Fitting a nanobody to bacterial topoisomerase II

How can a protein grip a surface where greasy side chains lie among charges and backbone groups that need hydrogen bonds? That is the problem this site on bacterial topoisomerase II poses for a nanobody. Every structure and binding effect described here is computed, not measured.

The target sequence, possibly a single domain: MARVVLDISLPADRLQALYRGQANRIQVLSRDGRQVNLPAHHLRPFVTHSGIQGCFELEFDDSGRLLALRRLA

The starting nanobody: QVQLQESGGGVVGPGGSLRLACAFSGRTDSLDKMAWFRQTPGEERDFVAAIRWIGGSTSYGDFVEGRFTITRDNAKNTVNLQMNFLKPEDTADYYCAAQVYSPRNLFTIYWGQGTQVTVSS

The predicted pose of the binder on its target:
Amino acid sequence: MARVVLDISLPADRLQALYRGQANRIQVLSRDGRQVNLPAHHLRPFVTHSGIQGCFELEFDDSGRLLALRRLA
Amino acid sequence: QVQLQESGGGVVGPGGSLRLACAFSGRTDSLDKMAWFRQTPGEERDFVAAIRWIGGSTSYGDFVEGRFTITRDNAKNTVNLQMNFLKPEDTADYYCAAQVYSPRNLFTIYWGQGTQVTVSS
């Protein structure tokens, strides 16, 4: 079981591809330098009028499957 | 096509200083952040420093302990890493990375080829 922390800041004008269903994944560097490739739909619950800004913890099982995504801040 | 070119690596004695540079060859309005990582053979990459392109906020790996400073030069599309008080433990290949807005993936990460820093007594 592995956990990584992501800092994400996407202004609302950068989210149109997500709204139009054109963006499938997000590739983000975690705080500890891991490259995380995540289906973009996991971030939809965190979209606000200002876009997506936050600190997120991801938890993966031993096969690399995402078990949980939590907003830390 | 996005390309990253590192420079400034070399050999220095303990306590010395080096300044690394990384030039970004892409549209700057699509650039979210740039970062430095380091790696020794047989180990995973360690996070060194990152800077957000807009706003300029920075973050550092714990081992940096105030010795390194990441900055950017908007006129040259370059990020720099000023490395002071270098220790033998800082010997590694240093890699530049860029996190770039991409409509298909929201972000895409590009990596440079690396520049060697050697701190020897």

Numbering is sequential along each chain, not by an antibody scheme. Residues belong to the binder unless identified as the target's. At the start, CDR3 lies against target L10 and the strand around target I26 to L29, while framework residues F37, F47 and W111 cover target L29, D32, G33 and Q35. Each design is compared with its parent, the best design so far.

Is L106→Y, in CDR3, beneficial, detrimental or neutral? Prediction: detrimental. Leucine packs against target A23 and I26, whereas the tyrosine design finds no reliable pose. A larger, more polar ring may fit this greasy patch poorly.

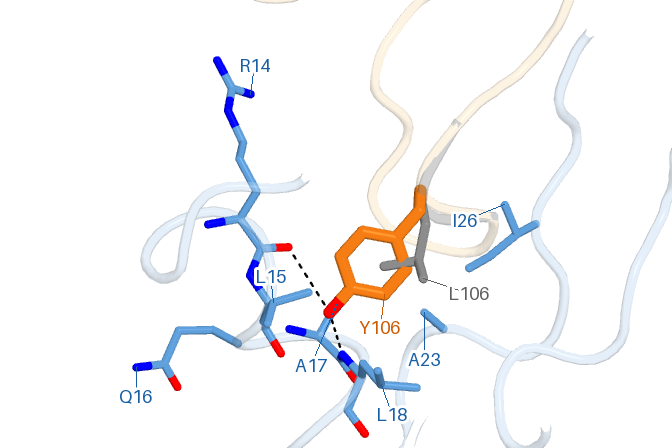
L106→Y near target A23 and I26; in close-ups, old side chains are gray, new ones orange and target residues blue. In every panel, a dashed line is a polar contact in that particular model; the text goes by what most predictions agree on, which may be fewer bonds.

Suppose P103→I is introduced into CDR3. What happens to binding? Prediction: probably little change. Proline grazes target A17, Q22 and A23, and isoleucine grazes only A17, so neither offers much contact. The parent stays.

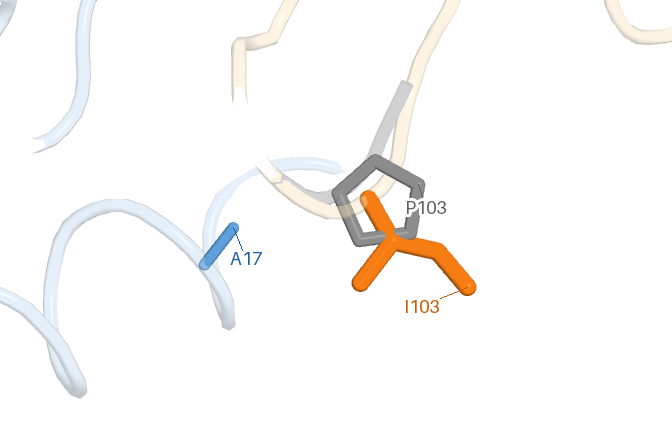
P103→I beside target A17.

Will F107→Y, also in CDR3, let the binder engage more strongly? Prediction: yes, more strongly. The ring still packs on target L10 and I26, adds target V28, and hydrogen-bonds to the backbone of target S9, presumably through its new hydroxyl. Its backbone bond to target Q27 disappears, while Y101 gains contact with target P11. This design becomes the parent.

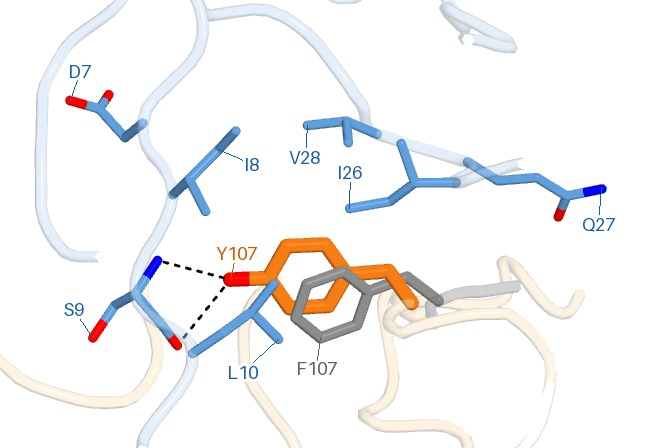
F107→Y among target S9, L10, I26 and V28.

Would A35→F, Y101→E and L106→I make the binder better? Prediction: probably not; it looks far worse. In the parent, A35 in CDR1 brushes target L29, Y101 in CDR3 packs on target L10, P11 and R14, and L106 meets target L10, L18, A23 and I26. No convincing pose remains. Losing the aromatic ring could matter, but the mutations cannot be separated.

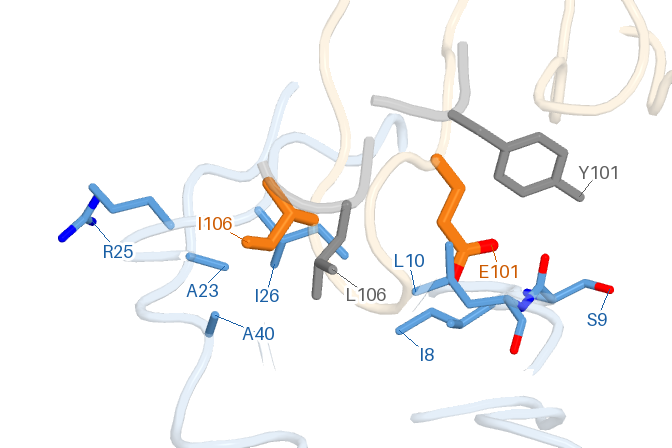
L106→I and Y101→E laid onto the parent's pose, near target L10 and I26.

Which label fits S102→I, R104→Q and Y107→F in CDR3: beneficial, detrimental or neutral? Prediction: beneficial. Position 102 has no steady contact either way, and 104 only skims the target's Q22 to N24 loop. F107 keeps the ring's packing and trades the bond to target S9 for backbone pairing with target Q27. Y101 shifts its hydrogen bond from target S9 to the backbone of target R14, and I109 loses its bond to target Q27. No single mutation can take the credit, and all are carried forward.

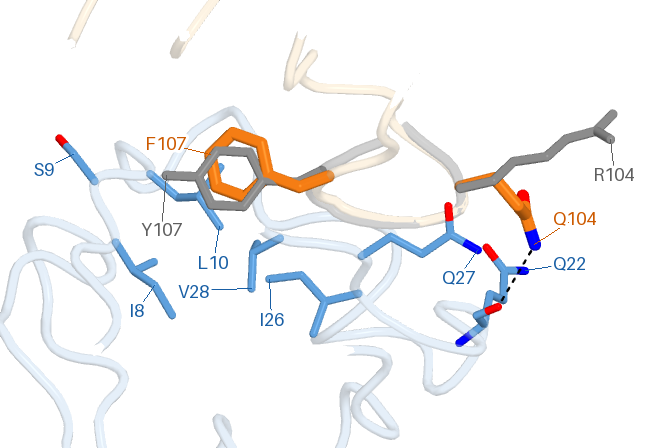
Y107→F and R104→Q with target L10, Q22, I26 and Q27.

Suppose CDR3 receives Q99→L, Y101→Q and T108→Y. How does binding respond? Prediction: it probably weakens sharply, with no dependable pose. Leucine cannot replace Q99's hydrogen bond to the backbone of target L29, glutamine lacks Y101's ring, and tyrosine adds bulk where T108 grazes target Q27. Any of these could contribute.

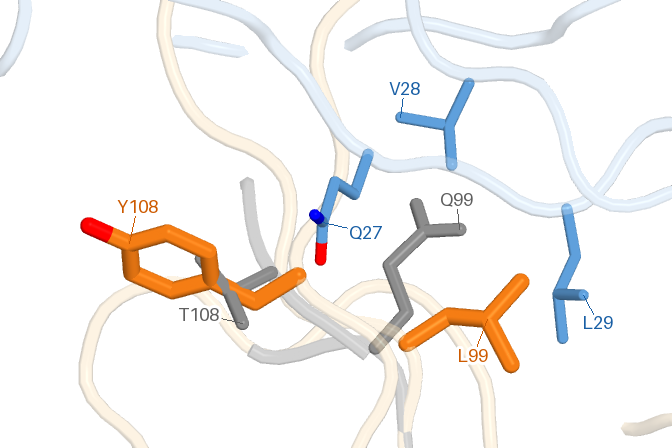
T108→Y and Q99→L laid onto the parent's pose, beside target Q27 to L29.

Will P103→A tighten the grip? Prediction: no, it is much weaker, and no clear pose emerges. Proline's glancing contact with target A17 does not explain this. Since isoleucine is tolerated in an earlier parent, proline and a branched side chain may both restrain the loop better than alanine.

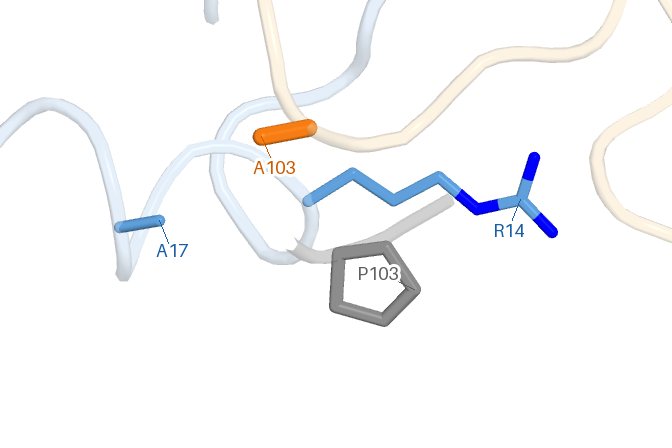
P103→A laid onto the parent's pose, near target R14 and A17.

Would S30→I, L106→V and F107→W improve the binder? Prediction: probably not; it looks far worse. S30 in CDR1 only brushes target R14, but L106 and F107 both pack on target L10 and I26. Shrinking one and enlarging the other may spoil their shared fit, though neither is isolated here. The pose becomes uncertain.

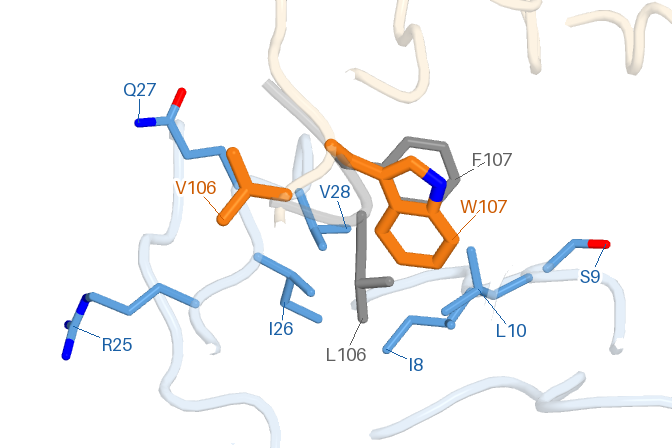
F107→W and L106→V around target L10, I26 and V28.

Is L106→D beneficial, detrimental or neutral? Prediction: strongly detrimental, leaving no trustworthy pose. Aspartate would put a charge where leucine meets target L10 and I26, and such side chains cannot repay the cost of stripping away its water.

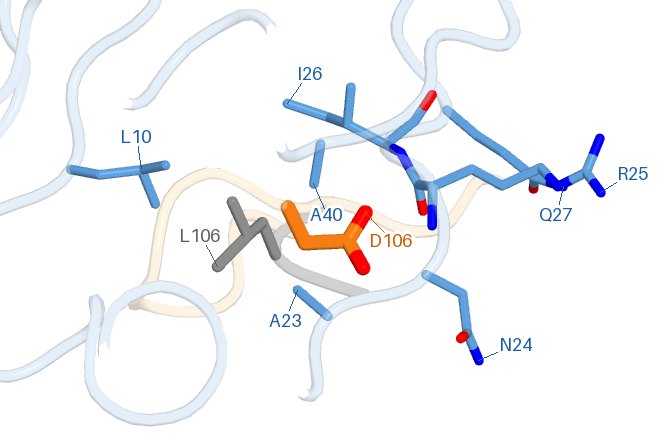
L106→D laid onto the parent's pose, near target L10 and I26.

Suppose S30→Y, Y101→H and F107→Y arrive together. What happens to binding? Prediction: it probably weakens. Y30 now packs on target R14, and Y107 adds contact with target I8 and a bond to the backbone of target S9. H101 still packs on target L10 and R14 but loses the bond to R14's backbone. That loss may outweigh the gains, although the cause is not isolated.

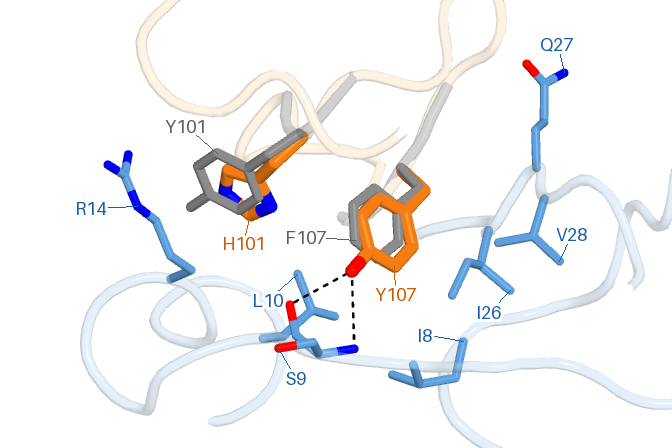
F107→Y and Y101→H with target I8, S9, L10 and R14.

Will Y101→L strengthen the engagement? Prediction: no, it is far weaker, with no settled pose. Tyrosine packs on target L10 and R14 and bonds to R14's backbone. Leucine has neither a flat ring nor a hydroxyl, suggesting that greasiness alone is insufficient here.

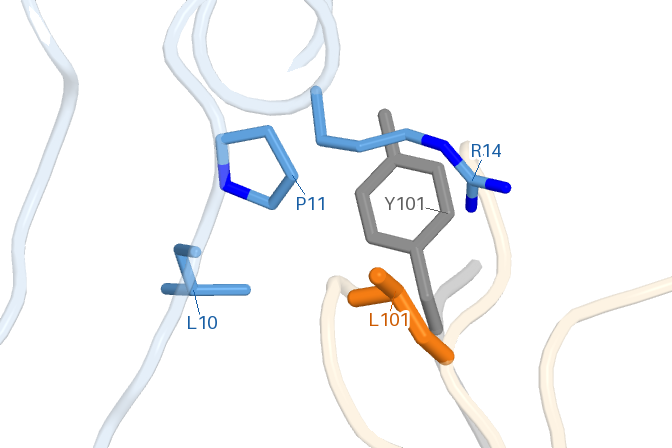
Y101→L beside target L10, P11 and R14.

Would T108→K make the binder better? Prediction: probably yes, by a large margin. Lysine, like threonine, only grazes target Q27, but neighboring I109 regains its backbone hydrogen bond to that residue. The benefit may come from better seating of CDR3, since lysine's own contacts do not explain it. This is the new parent.

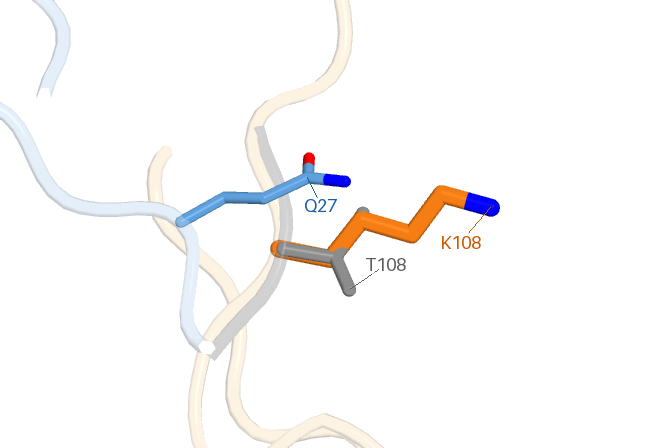
T108→K beside target Q27.

Are K33→I, Q99→E and Y101→I together beneficial, detrimental or neutral? Prediction: strongly detrimental, and the pose is unresolved. Both K33 in CDR1 and Q99 hydrogen-bond to the backbone of target L29, and neither replacement side chain normally donates such a bond. Y101's ring also goes, so the blame cannot be assigned.

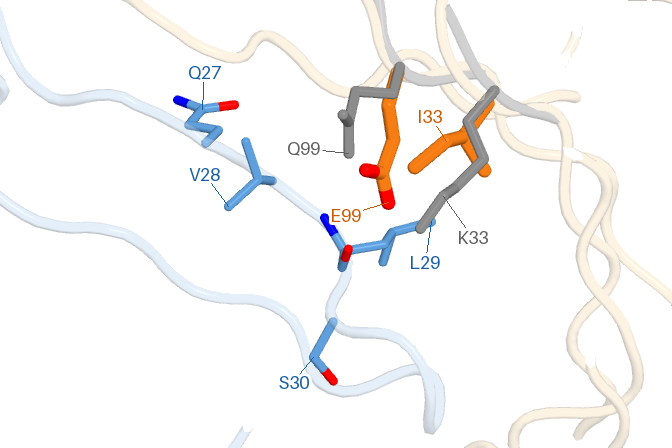
Q99→E and K33→I laid onto the parent's pose, along target Q27 to S30.

Suppose R52→F is introduced into CDR2. How does binding change? Prediction: it probably weakens greatly. Arginine rests against target D7, and phenylalanine touches both D7 and target S9 but offers no complementary charge. F47 and W111 pick up other contacts, while K33 loses its hold on target L29. The lost charge and the rearrangement may both be costly.

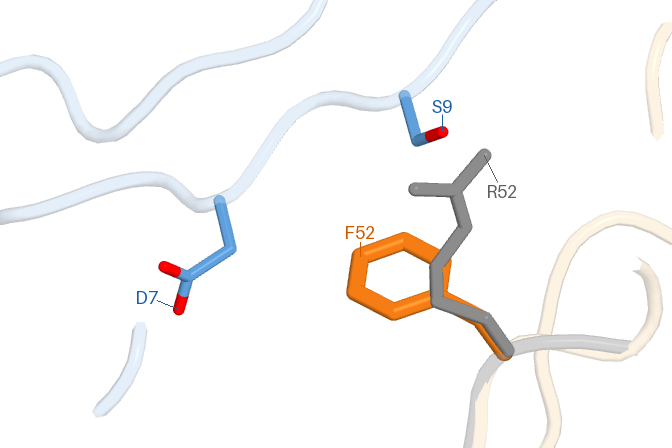
R52→F near target D7 and S9, with the old binder laid onto the new pose.

Will S30→W, P103→Y and L106→I give a firmer hold? Prediction: no, a much weaker one, without a credible pose. Large rings replace residues that just brush target R14 and A17, while isoleucine reshapes the side chain packed on target L10, L15 and I26. Crowding or poorer packing could be responsible.

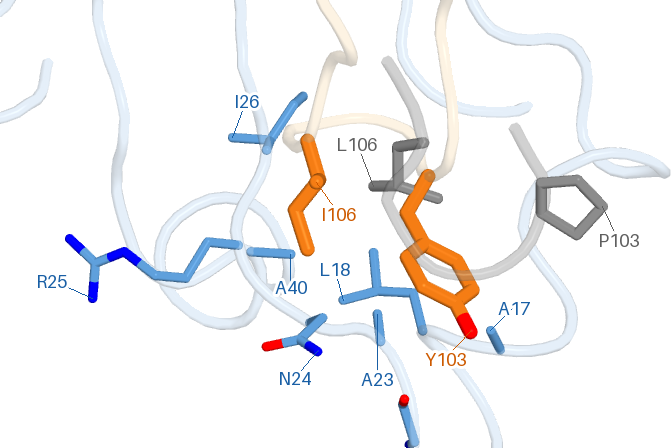
L106→I and P103→Y laid onto the parent's pose, near target A17, A23 and I26.

Would Q99→M improve the binder? Prediction: probably not; it looks far worse, with no firm pose. Glutamine packs on target V28 and bonds to the backbone of target L29. Methionine is similar in size but lacks the amide, which points to that hydrogen bond as important.

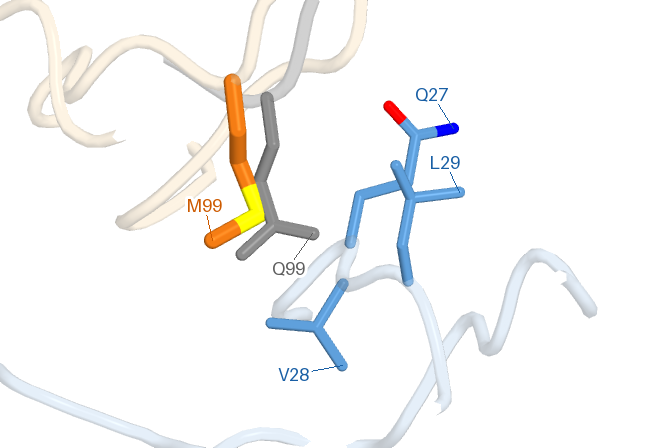
Q99→M beside target V28 and L29.

Is L106→V alone beneficial, detrimental or neutral? Prediction: strongly detrimental. Valine still packs on target L10 and I26 but no longer reaches target L15. Together with the tyrosine and aspartate results, this suggests a patch that selects for shape as well as greasiness.

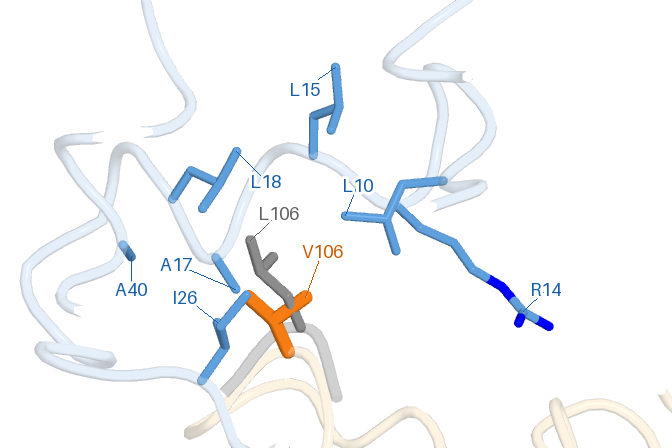
L106→V among target L10, L15 and I26.

The best design carries S102→I, R104→Q and T108→K, with position 107 back to phenylalanine. Its modelled interface is confident, and it is predicted to bind far better than the start.

Its sequence: QVQLQESGGGVVGPGGSLRLACAFSGRTDSLDKMAWFRQTPGEERDFVAAIRWIGGSTSYGDFVEGRFTITRDNAKNTVNLQMNFLKPEDTADYYCAAQVYIPQNLFKIYWGQGTQVTVSS

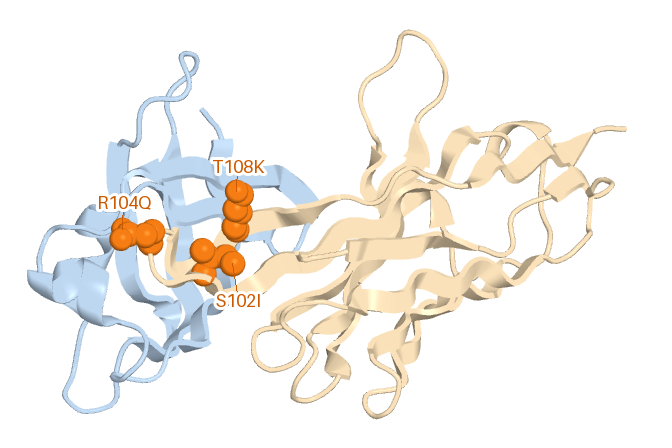
The final complex, with the target pale blue, the binder pale orange and side chains that differ from the start as orange spheres.

What does this target want? The predictions favor a greasy center, with leucine at 106 against target L10, L15 and I26, and phenylalanine or tyrosine at 107 against target L10, I26 and V28. Around it, they favor tyrosine at 101 beside target R14, glutamine at 99 bonding to the backbone of target L29, and arginine at 52 facing target D7. K33 and the framework aromatics extend the interface, while the backbones of 107 and 109 bond to target Q27. Lysine is preferred to threonine at 108, despite making little contact.

The predictions argue against a shorter, bulkier or charged residue at 106, greasy replacements at 52, 99 or 101, and alanine at 103. Added contacts alone do not guarantee a better design, and even a residue that hardly meets the target can change the modelled outcome greatly.